Antibody Fv variants against a GIY-YIG domain-containing protein

Target, a bacterial GIY-YIG domain-containing protein: MHKQPAVYILASKRNGTLYVGVTSDLPKRVWEHKNNLVEGFTKRYRIHILVWYELHNNMESAILREKRIKGWKRSWKLRLIESINRDWQDLYHSIVWLDSGFRPLASA

Starting Fv, numbered sequentially along each chain: VH: QVQLQESGAGLVKPSETLSLTCGVAGGSISDYDWSWIRQPPGKGLEWIGEIFFSGTTLYNPSLKSRVTISVDTSKSQFSLKLSSVTAADTAVYYCARGEDLGGRSPTIAYWGQGTLVTVSS VL: DIQMTQSPSILSASVGDRVTITCRASQSIDDDLAWYQQKPGKAPTLVIYDATNLHSGVPSRFSGTESGTEFTLTISSLQPDDFATYYCQQQHSSLVTFGQGTKLEIK

Predicted starting complex, target first:
């Protein structure tokens, strides 16, 4: 699957500042965040750890989900993260391996 | 307006799998979070778990090894499977929908009528 | 895990009384608390969400308060329809838990 819409949460650290985003290319988008190539909030506050993500079959579903999660109070975002990632590990390495073992600049 | 209805066998033998389906009418299944809750006769409420419409699940740790919750968007249904049942699993089982009340968090707001499942030889 | 302890377990009261049911969390849960009403043979119905917010269609005689880890449900003037069992519920952690219930009975 070359296009994989995703909703994701970045964190500055365990129980740190959170950012909710949506993308059609999660490995590339997270790499851009980690390399300060995305202007705004995450660059300013160094929010670069991928702590949660959710794959979707289409961008419309992903965008709706992202909007809902953005509006959630913090405790619910934390609940969501810890449902799959109790230790707040950086999940970036796992999505890079899914993408052909390639560093995230290639998604084919 | 949304209507939730539990269905499945009301009697299950010990060691077998309890299987229930919640039918959803009067609303989209894909926009909500869905829960199962149970209540043993004469006792309080116990949360079993939930599923986000995307397929992501959360389970009660005490049941996690035996429980599977799934969604079928094409049929507007979600389901519960609880394996290796014992008499302690006898309860009224409710399905429920989360609602983004105040736009801030999904609160369990709409419940089905409940269905009694008895585990007995 | 977060334990929710309700008091009293049984409350006897008359129509017109002001009643208060208390729920205590074993640790901080912010405002991640809901109250449910359950009548015999029926599913629970949502009364209060986020500790203090009245769910749509619930009479204004119901109210909720929060102070630290103590939460209250108050009915300002009890009506015949209000005799039921009430449960608090937290969803602050990944494990959702309910209080053990308070049965509100006619005196």
């Amino acid at each position: 699957m070359h296009k994989q819409p995703a909703v994701y949460i970045l964190a500055s650290k365990r129980n740190g500042t959170l950012y909710v985003g949506v993308t059609s290319d999660l490995p590339k988008r997270v790499w851009e965040h980690k390399n300060n190539l995305v202007e705004g909030f995450t660059k300013r506050y160094r929010i670069h750890i991928l702590v949660w993500y959710e794959l979707h079959n289409n961008m419309e579903s992903a965008i709706l989900r992202e909007k809902r999660i953005k509006g959630w109070k913090r405790s619910w975002k934390l609940r969501l993260i810890e449902s799959i990632n109790r230790d707040w590990q950086d999940l970036y390495h796992s999505i890079v391996w899914l993408d052909s073992g390639f560093r995230p600049l290639a998604s084919a | 307006q949304v209507q939730l209805q539990e269905s499945g066998a009301g009697l299950v033998k010990p060691s077998e799998t309890l299987s229930l389906t919640c039918g959803v009418a009067g609303g989209s299944i894909s926009d909500y979070d869905w829960s199962w809750i149970r209540q043993p006769p004469g006792k309080g409420l116990e949360w079993i778990g939930e599923i986000f419409f995307s397929g992501t699940t959360l389970y009660n740790p005490s049941l996690k090894s035996r429980v599977t919750i799934s969604v079928d968007t094409s049929k507007s249904q979600f389901s519960l499977k609880l394996s290796s049942v014992t008499a302690a699993d006898t309860a009224v089982y409710y399905c429920a929908r989360g609602e983004d009340l105040g736009g801030r968090s999904p609160t369990i707001a709409y419940w089905g009528q409940g269905t009694l499942v008895t585990v007995s030889s | 895990d977060i334990q929710m302890t309700q008091s009293p377990s049984i409350l006897s009261a008359s129509v017109g009384d002001r009643v208060t049911i208390t729920c205590r969390a074993s640790q901080s849960i912010d405002d991640d608390l809901a109250w449910y009403q359950q009548k015999p043979g029926k599913a629970p119905t949502l009364v209060i969400y986020d500790a203090t917010n009245l769910h749509s269609g619930v009479p204004s005689r119901f109210s909720g308060t929060e102070s630290g880890t103590e939460f209250t449900l108050t009915i300002s003037s009890l009506q015949p329809d209000d005799f039921a069992t009430y449960y608090c519920q937290q969803q602050h952690s990944s494990l959702v838990t309910f209080g053990q219930g308070t049965k509100l009975e006619i005196k």

All structures and binding effects described here, however plausible, are computed predictions rather than measurements.

Trial 1. VL D50→E lengthens a CDR-L2 aspartate that forms a salt bridge with target K73. The variant ranks lower than the starting Fv, which remains the working design. No reliable complex is predicted. Since the charge is unchanged, the longer side chain may place it poorly for K73.

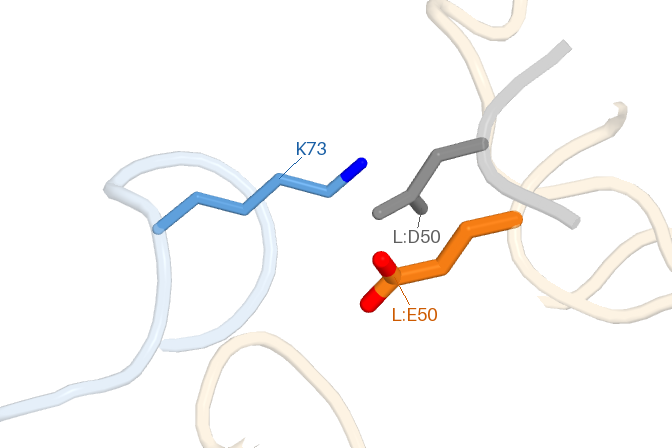
VL D50→E beside target K73, with the old side chain in gray, the new one in orange and the target residue in blue. The close-ups each come from a single predicted structure, whose polar contacts are dashed; the description keeps to bonds found in a majority of the models.

Trial 2. VH T56→S removes a methyl group from a CDR-H2 residue that grazes target E54. Predicted affinity increases, and this becomes the working design. The serine packs against target S83 and hydrogen-bonds to it. VH F52 also gains contact with S83, and VH F53 with target E54, while VH S54 loses its hydrogen bond to E54. The smaller residue probably lets the loop settle differently.

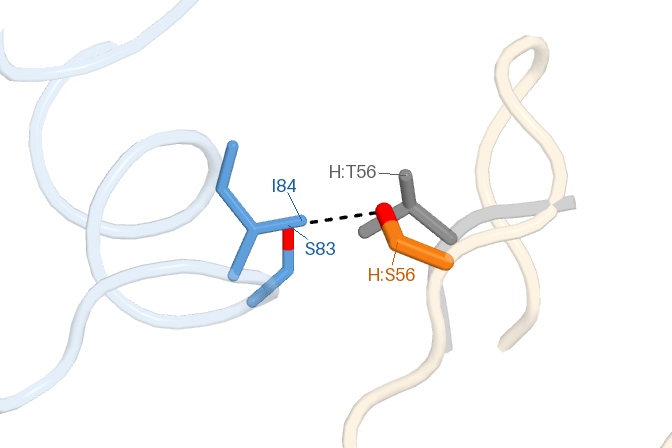
VH T56→S near target S83 and I84, with the old binder overlaid on the new pose.

Trial 3. VL Q91→I puts a branched hydrocarbon in CDR-L3, where glutamine rests against target W76. The mutation is predicted to impair binding and is dropped. Isoleucine keeps the contact, and VH S105 gains a hydrogen bond to W76, so the contacts do not explain the loss.

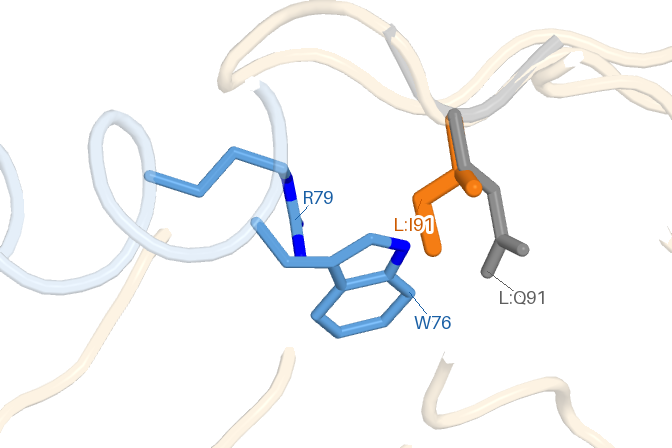
VL Q91→I with target W76 and R79.

Trial 4. VL D32→L replaces a CDR-L1 aspartate that pairs with target K73 and hydrogen-bonds to target S75. Predicted affinity decreases sharply, and the aspartate stays. The variant has no convincing binding mode, plausibly because leucine, though similar in shape, can make neither polar interaction.

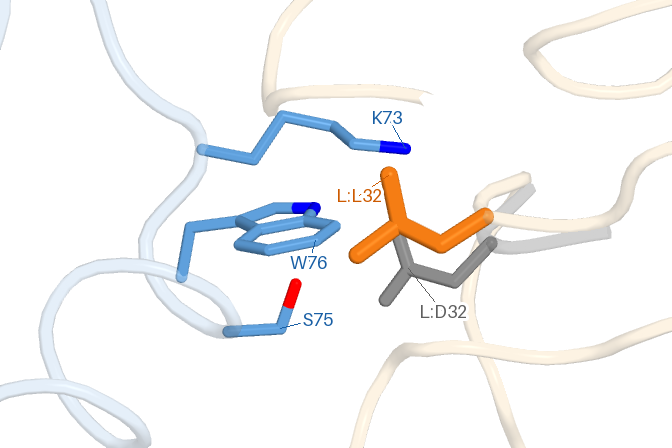
VL D32→L overlaid on the earlier pose, with target K73, S75 and W76.

Trial 5. VH R104→W changes a CDR-H3 arginine that lies against target K73, their backbones joined by a hydrogen bond. The variant ranks far lower and is set aside. Its placement on the target is uncertain. A backbone bond does not require arginine, but a rigid indole may disturb the loop shape that supports it.

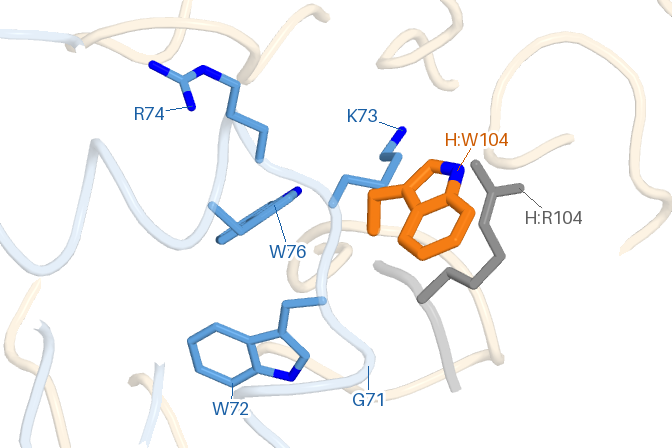
VH R104→W overlaid on the earlier pose, with target G71, W72, K73, R74 and W76.

Trial 6. VL H92→Y enlarges a CDR-L3 ring in only light contact with target S75 and R79. This is predicted to impair binding severely, so histidine is retained. No trustworthy complex emerges. The sparse original contacts explain little, though tyrosine may be too long for the space beside the target helix.

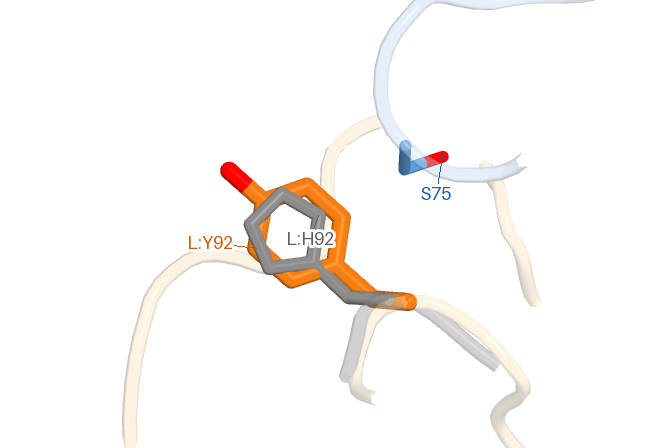
VL H92→Y next to target S75.

Trial 7. VH R104→Y places a phenol ring at the residue that packs against target K73 and bonds to its backbone. Predicted affinity decreases steeply, leaving the working design unchanged. The Fv again cannot be placed reliably. Both aromatic results suggest that this position suits a slender, flexible side chain.

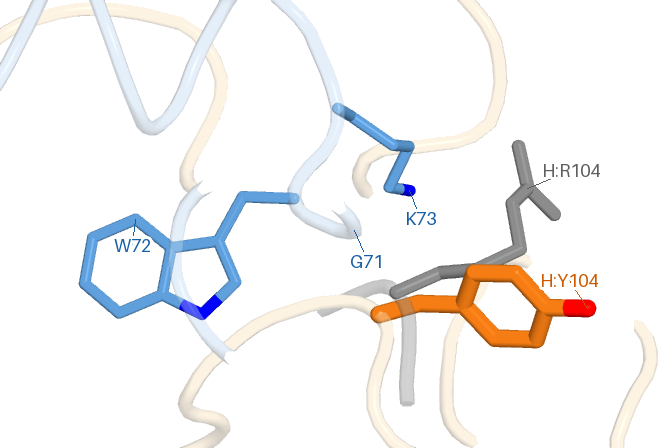
VH R104→Y with target G71, W72 and K73.

Trial 8. VL D31→S neutralizes a CDR-L1 residue that forms a salt bridge with target K73. The variant ranks much lower and is not kept. Its bound arrangement is unresolved. A hydroxyl probably cannot replace the attraction between a carboxylate and this lysine, even with VL D32 and D50 still present.

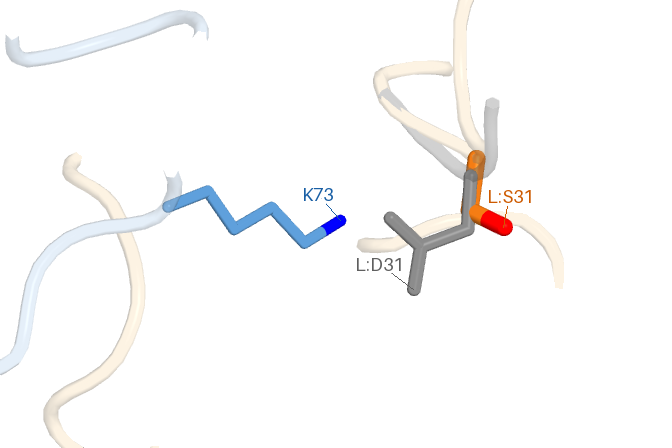
VL D31→S beside target K73.

Trial 9. VH S105→M lengthens a CDR-H3 residue that brushes target K73 and W76. A large decrease in predicted affinity follows, and serine stays. There is no dependable structure to inspect, but methionine may crowd the gap between the loop and these two large side chains.

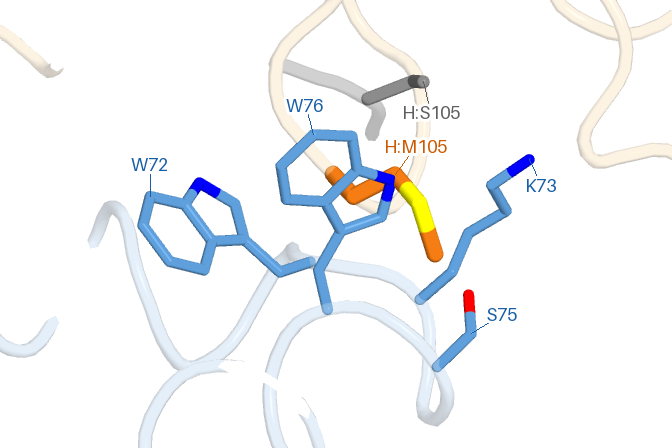
VH S105→M overlaid on the earlier pose, with target W72, K73, S75 and W76.

Trial 10. VL S93→Y adds a ring to a CDR-L3 residue whose backbone hydrogen-bonds to target R79. The mutation is predicted to impair binding greatly and is discarded. The prediction settles on no clear complex. The extra bulk may keep the backbone from approaching R79.

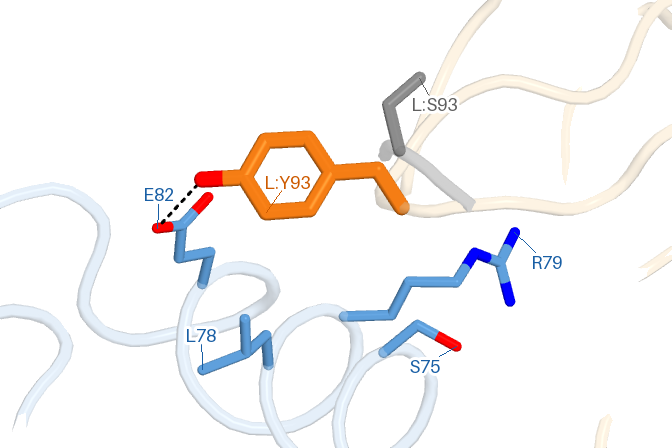
VL S93→Y with target S75, L78, R79 and E82.

Trial 11. VL Q91→D puts a shorter, acidic residue in place of the glutamine lying against target W76. The variant ranks higher and becomes the working design, with VH S56 retained. Aspartate preserves the packing and adds a hydrogen bond to W76, presumably at the indole NH. Together with the isoleucine result, this suggests that a well-placed acceptor matters more here than hydrophobicity.

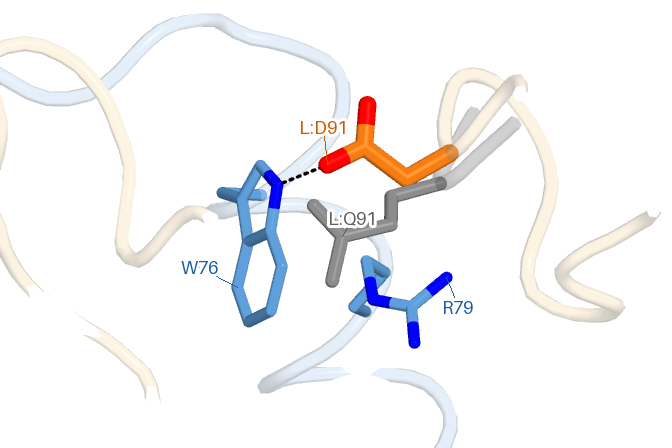
VL Q91→D with target W76 and R79.

Trial 12. VH T57→N alters a CDR-H2 residue in marginal contact with target S83. Predicted affinity is about the same, and the working design keeps threonine. Asparagine's contact is equally faint, so probably neither side chain contributes much.

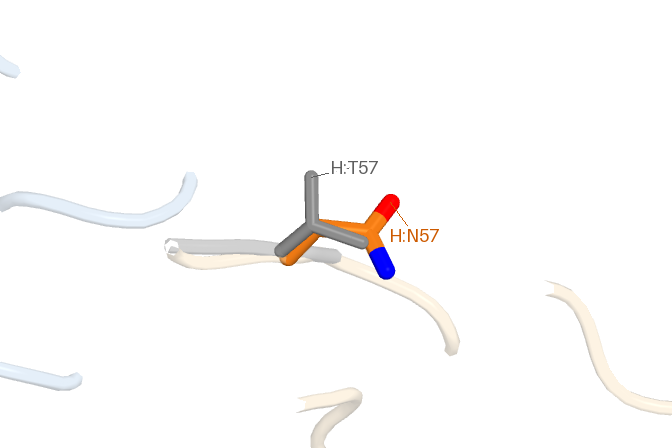
VH T57→N, with no target residue near enough to draw.

Trial 13. VH L58→Q introduces an amide in CDR-H2, where leucine packs along target R79, E82 and S83. The variant ranks far below the working design and is dropped. No credible binding mode is found. Leucine likely covers nonpolar parts of this helix face, such as the arginine and glutamate stems, which glutamine would suit less well.

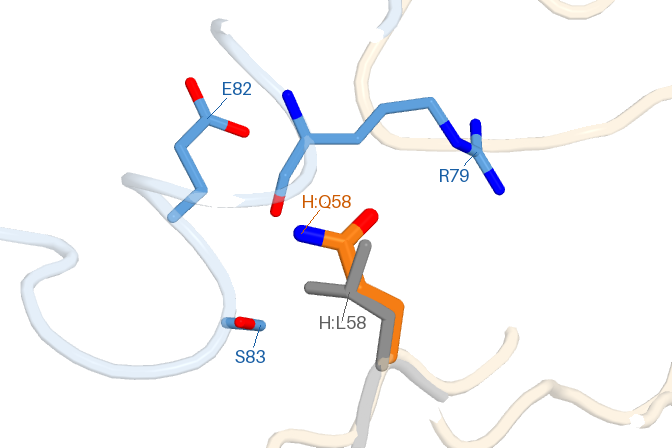
VH L58→Q overlaid on the earlier pose, with target R79, E82 and S83.

Trial 14. VL D31→F exchanges the aspartate paired with target K73 for a nonpolar ring. Predicted affinity decreases markedly, and the mutation is not kept. The Fv is modelled in a different pose, with the phenylalanine against target Y45 and R46. Losing the salt bridge probably undermines the original arrangement, and the new packing does not appear to compensate.

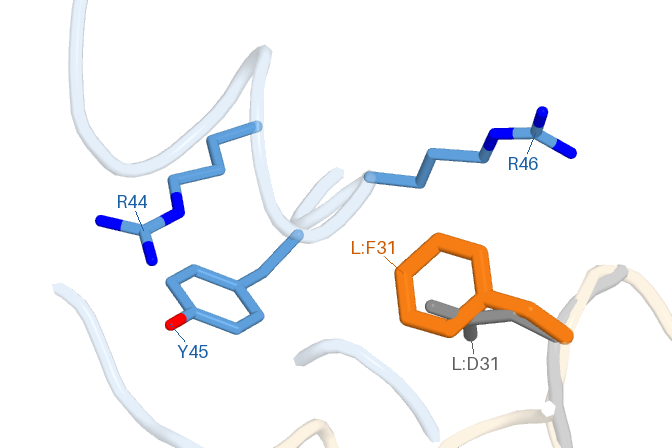
VL D31→F near target R44, Y45 and R46, with the old binder overlaid on the new pose.

Trial 15. VL S93→E adds length and negative charge where the backbone bonds to target R79. This is predicted to impair binding strongly, so serine remains. Despite the nearby positive charge, no well-defined complex results. As with tyrosine, the likely difficulty is a side chain too large for the position.

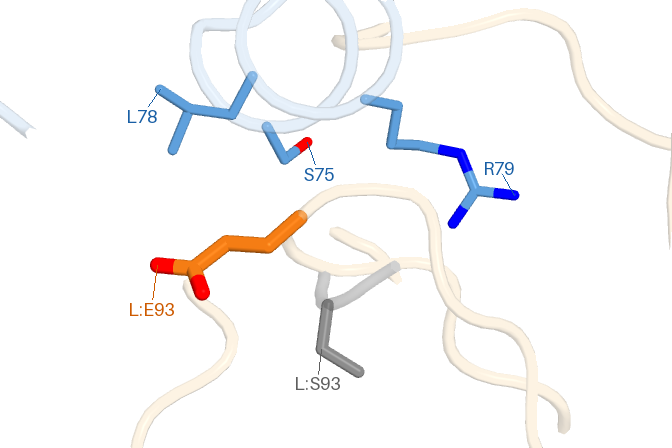
VL S93→E overlaid on the earlier pose, with target S75, L78 and R79.

Trial 16. VH F53→Y adds a hydroxyl to the CDR-H2 ring that sits against target E54, H56 and R65. The variant ranks about level with the working design, which keeps phenylalanine. Tyrosine touches the same residues, suggesting that the ring does the work and the hydroxyl is merely accommodated.

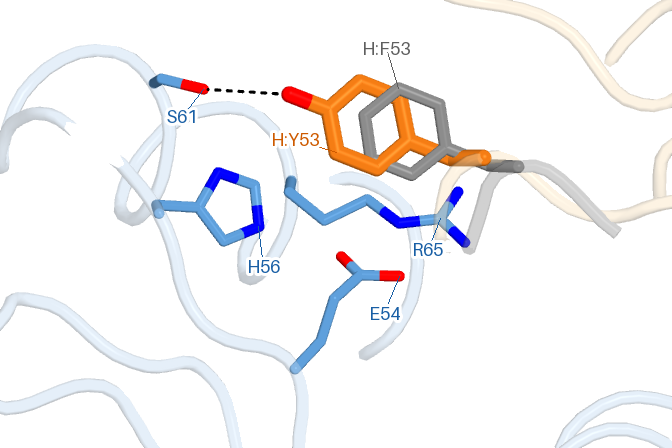
VH F53→Y with target E54, H56, S61 and R65.

Trial 17. VL D31→R reverses the charge on a salt-bridge partner of target K73. The variant ranks far lower, and aspartate is retained. Its position on the target is undetermined. Arginine may repel the lysine, though the serine and phenylalanine results suggest that losing the acid is costly enough by itself.

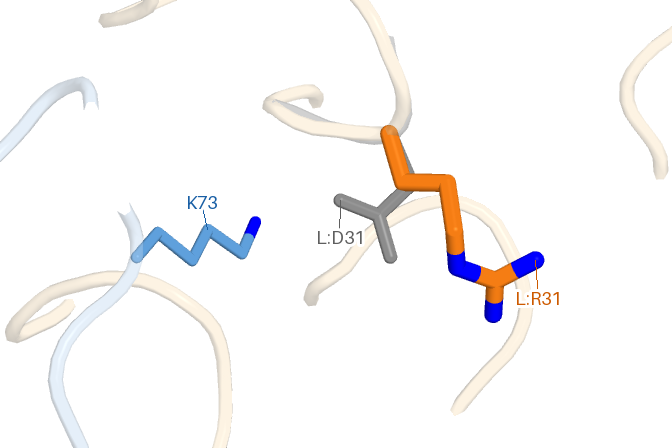
VL D31→R overlaid on the earlier pose, with target K73.

Trial 18. VH S54→G removes a CDR-H2 side chain that packs against target E54 but no longer hydrogen-bonds to it. The mutation is predicted to improve binding and joins the working design. Glycine only skims target E54 and R65, so direct contacts do not account for the gain. Its backbone freedom may ease the turn beside VH F52 and F53.

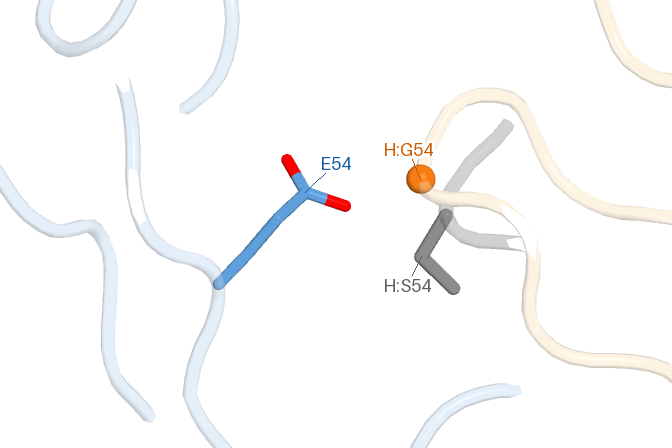
VH S54→G beside target E54.

The best design overall carries VH T56→S, VH S54→G and VL Q91→D. It ranks far higher than the starting Fv, and its interface is predicted with confidence.

Final Fv: VH: QVQLQESGAGLVKPSETLSLTCGVAGGSISDYDWSWIRQPPGKGLEWIGEIFFGGSTLYNPSLKSRVTISVDTSKSQFSLKLSSVTAADTAVYYCARGEDLGGRSPTIAYWGQGTLVTVSS VL: DIQMTQSPSILSASVGDRVTITCRASQSIDDDLAWYQQKPGKAPTLVIYDATNLHSGVPSRFSGTESGTEFTLTISSLQPDDFATYYCQQDHSSLVTFGQGTKLEIK

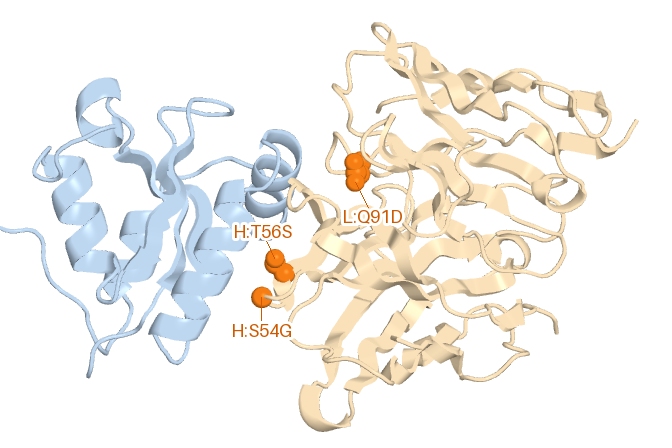
The whole final complex, with the target in pale blue, the binder in pale orange and the changes at VH 54, VH 56 and VL 91 as orange spheres.

The predictions favor a binder that meets this target's basic residues with acids. VL D31, D32 and D50 all form salt bridges with target K73, and every replacement tried among them ranks lower, even glutamate at VL 50. VH D33 and D100 pair with target R68, and VH E50 with target R79, although no trial tests these positions.

Around target W76, the predictions favor a short hydrogen-bond acceptor at VL 91, alongside packing from VH F52, S105 and P106. The target helix from R79 to S83 is best matched by a hydrophobic leucine at VH 58 and a small hydroxyl-bearing serine at VH 56. Either phenylalanine or tyrosine serves at VH 53, glycine is preferred at VH 54, and VH 57 tolerates threonine or asparagine.

The changes to avoid, by these predictions, are disturbing the aspartates around target K73, making VH 58 polar, putting large aromatic rings at VH 104, and enlarging VH S105, VL H92 or VL S93. A residue that touches the target only lightly, or through its backbone, may still have little room to grow.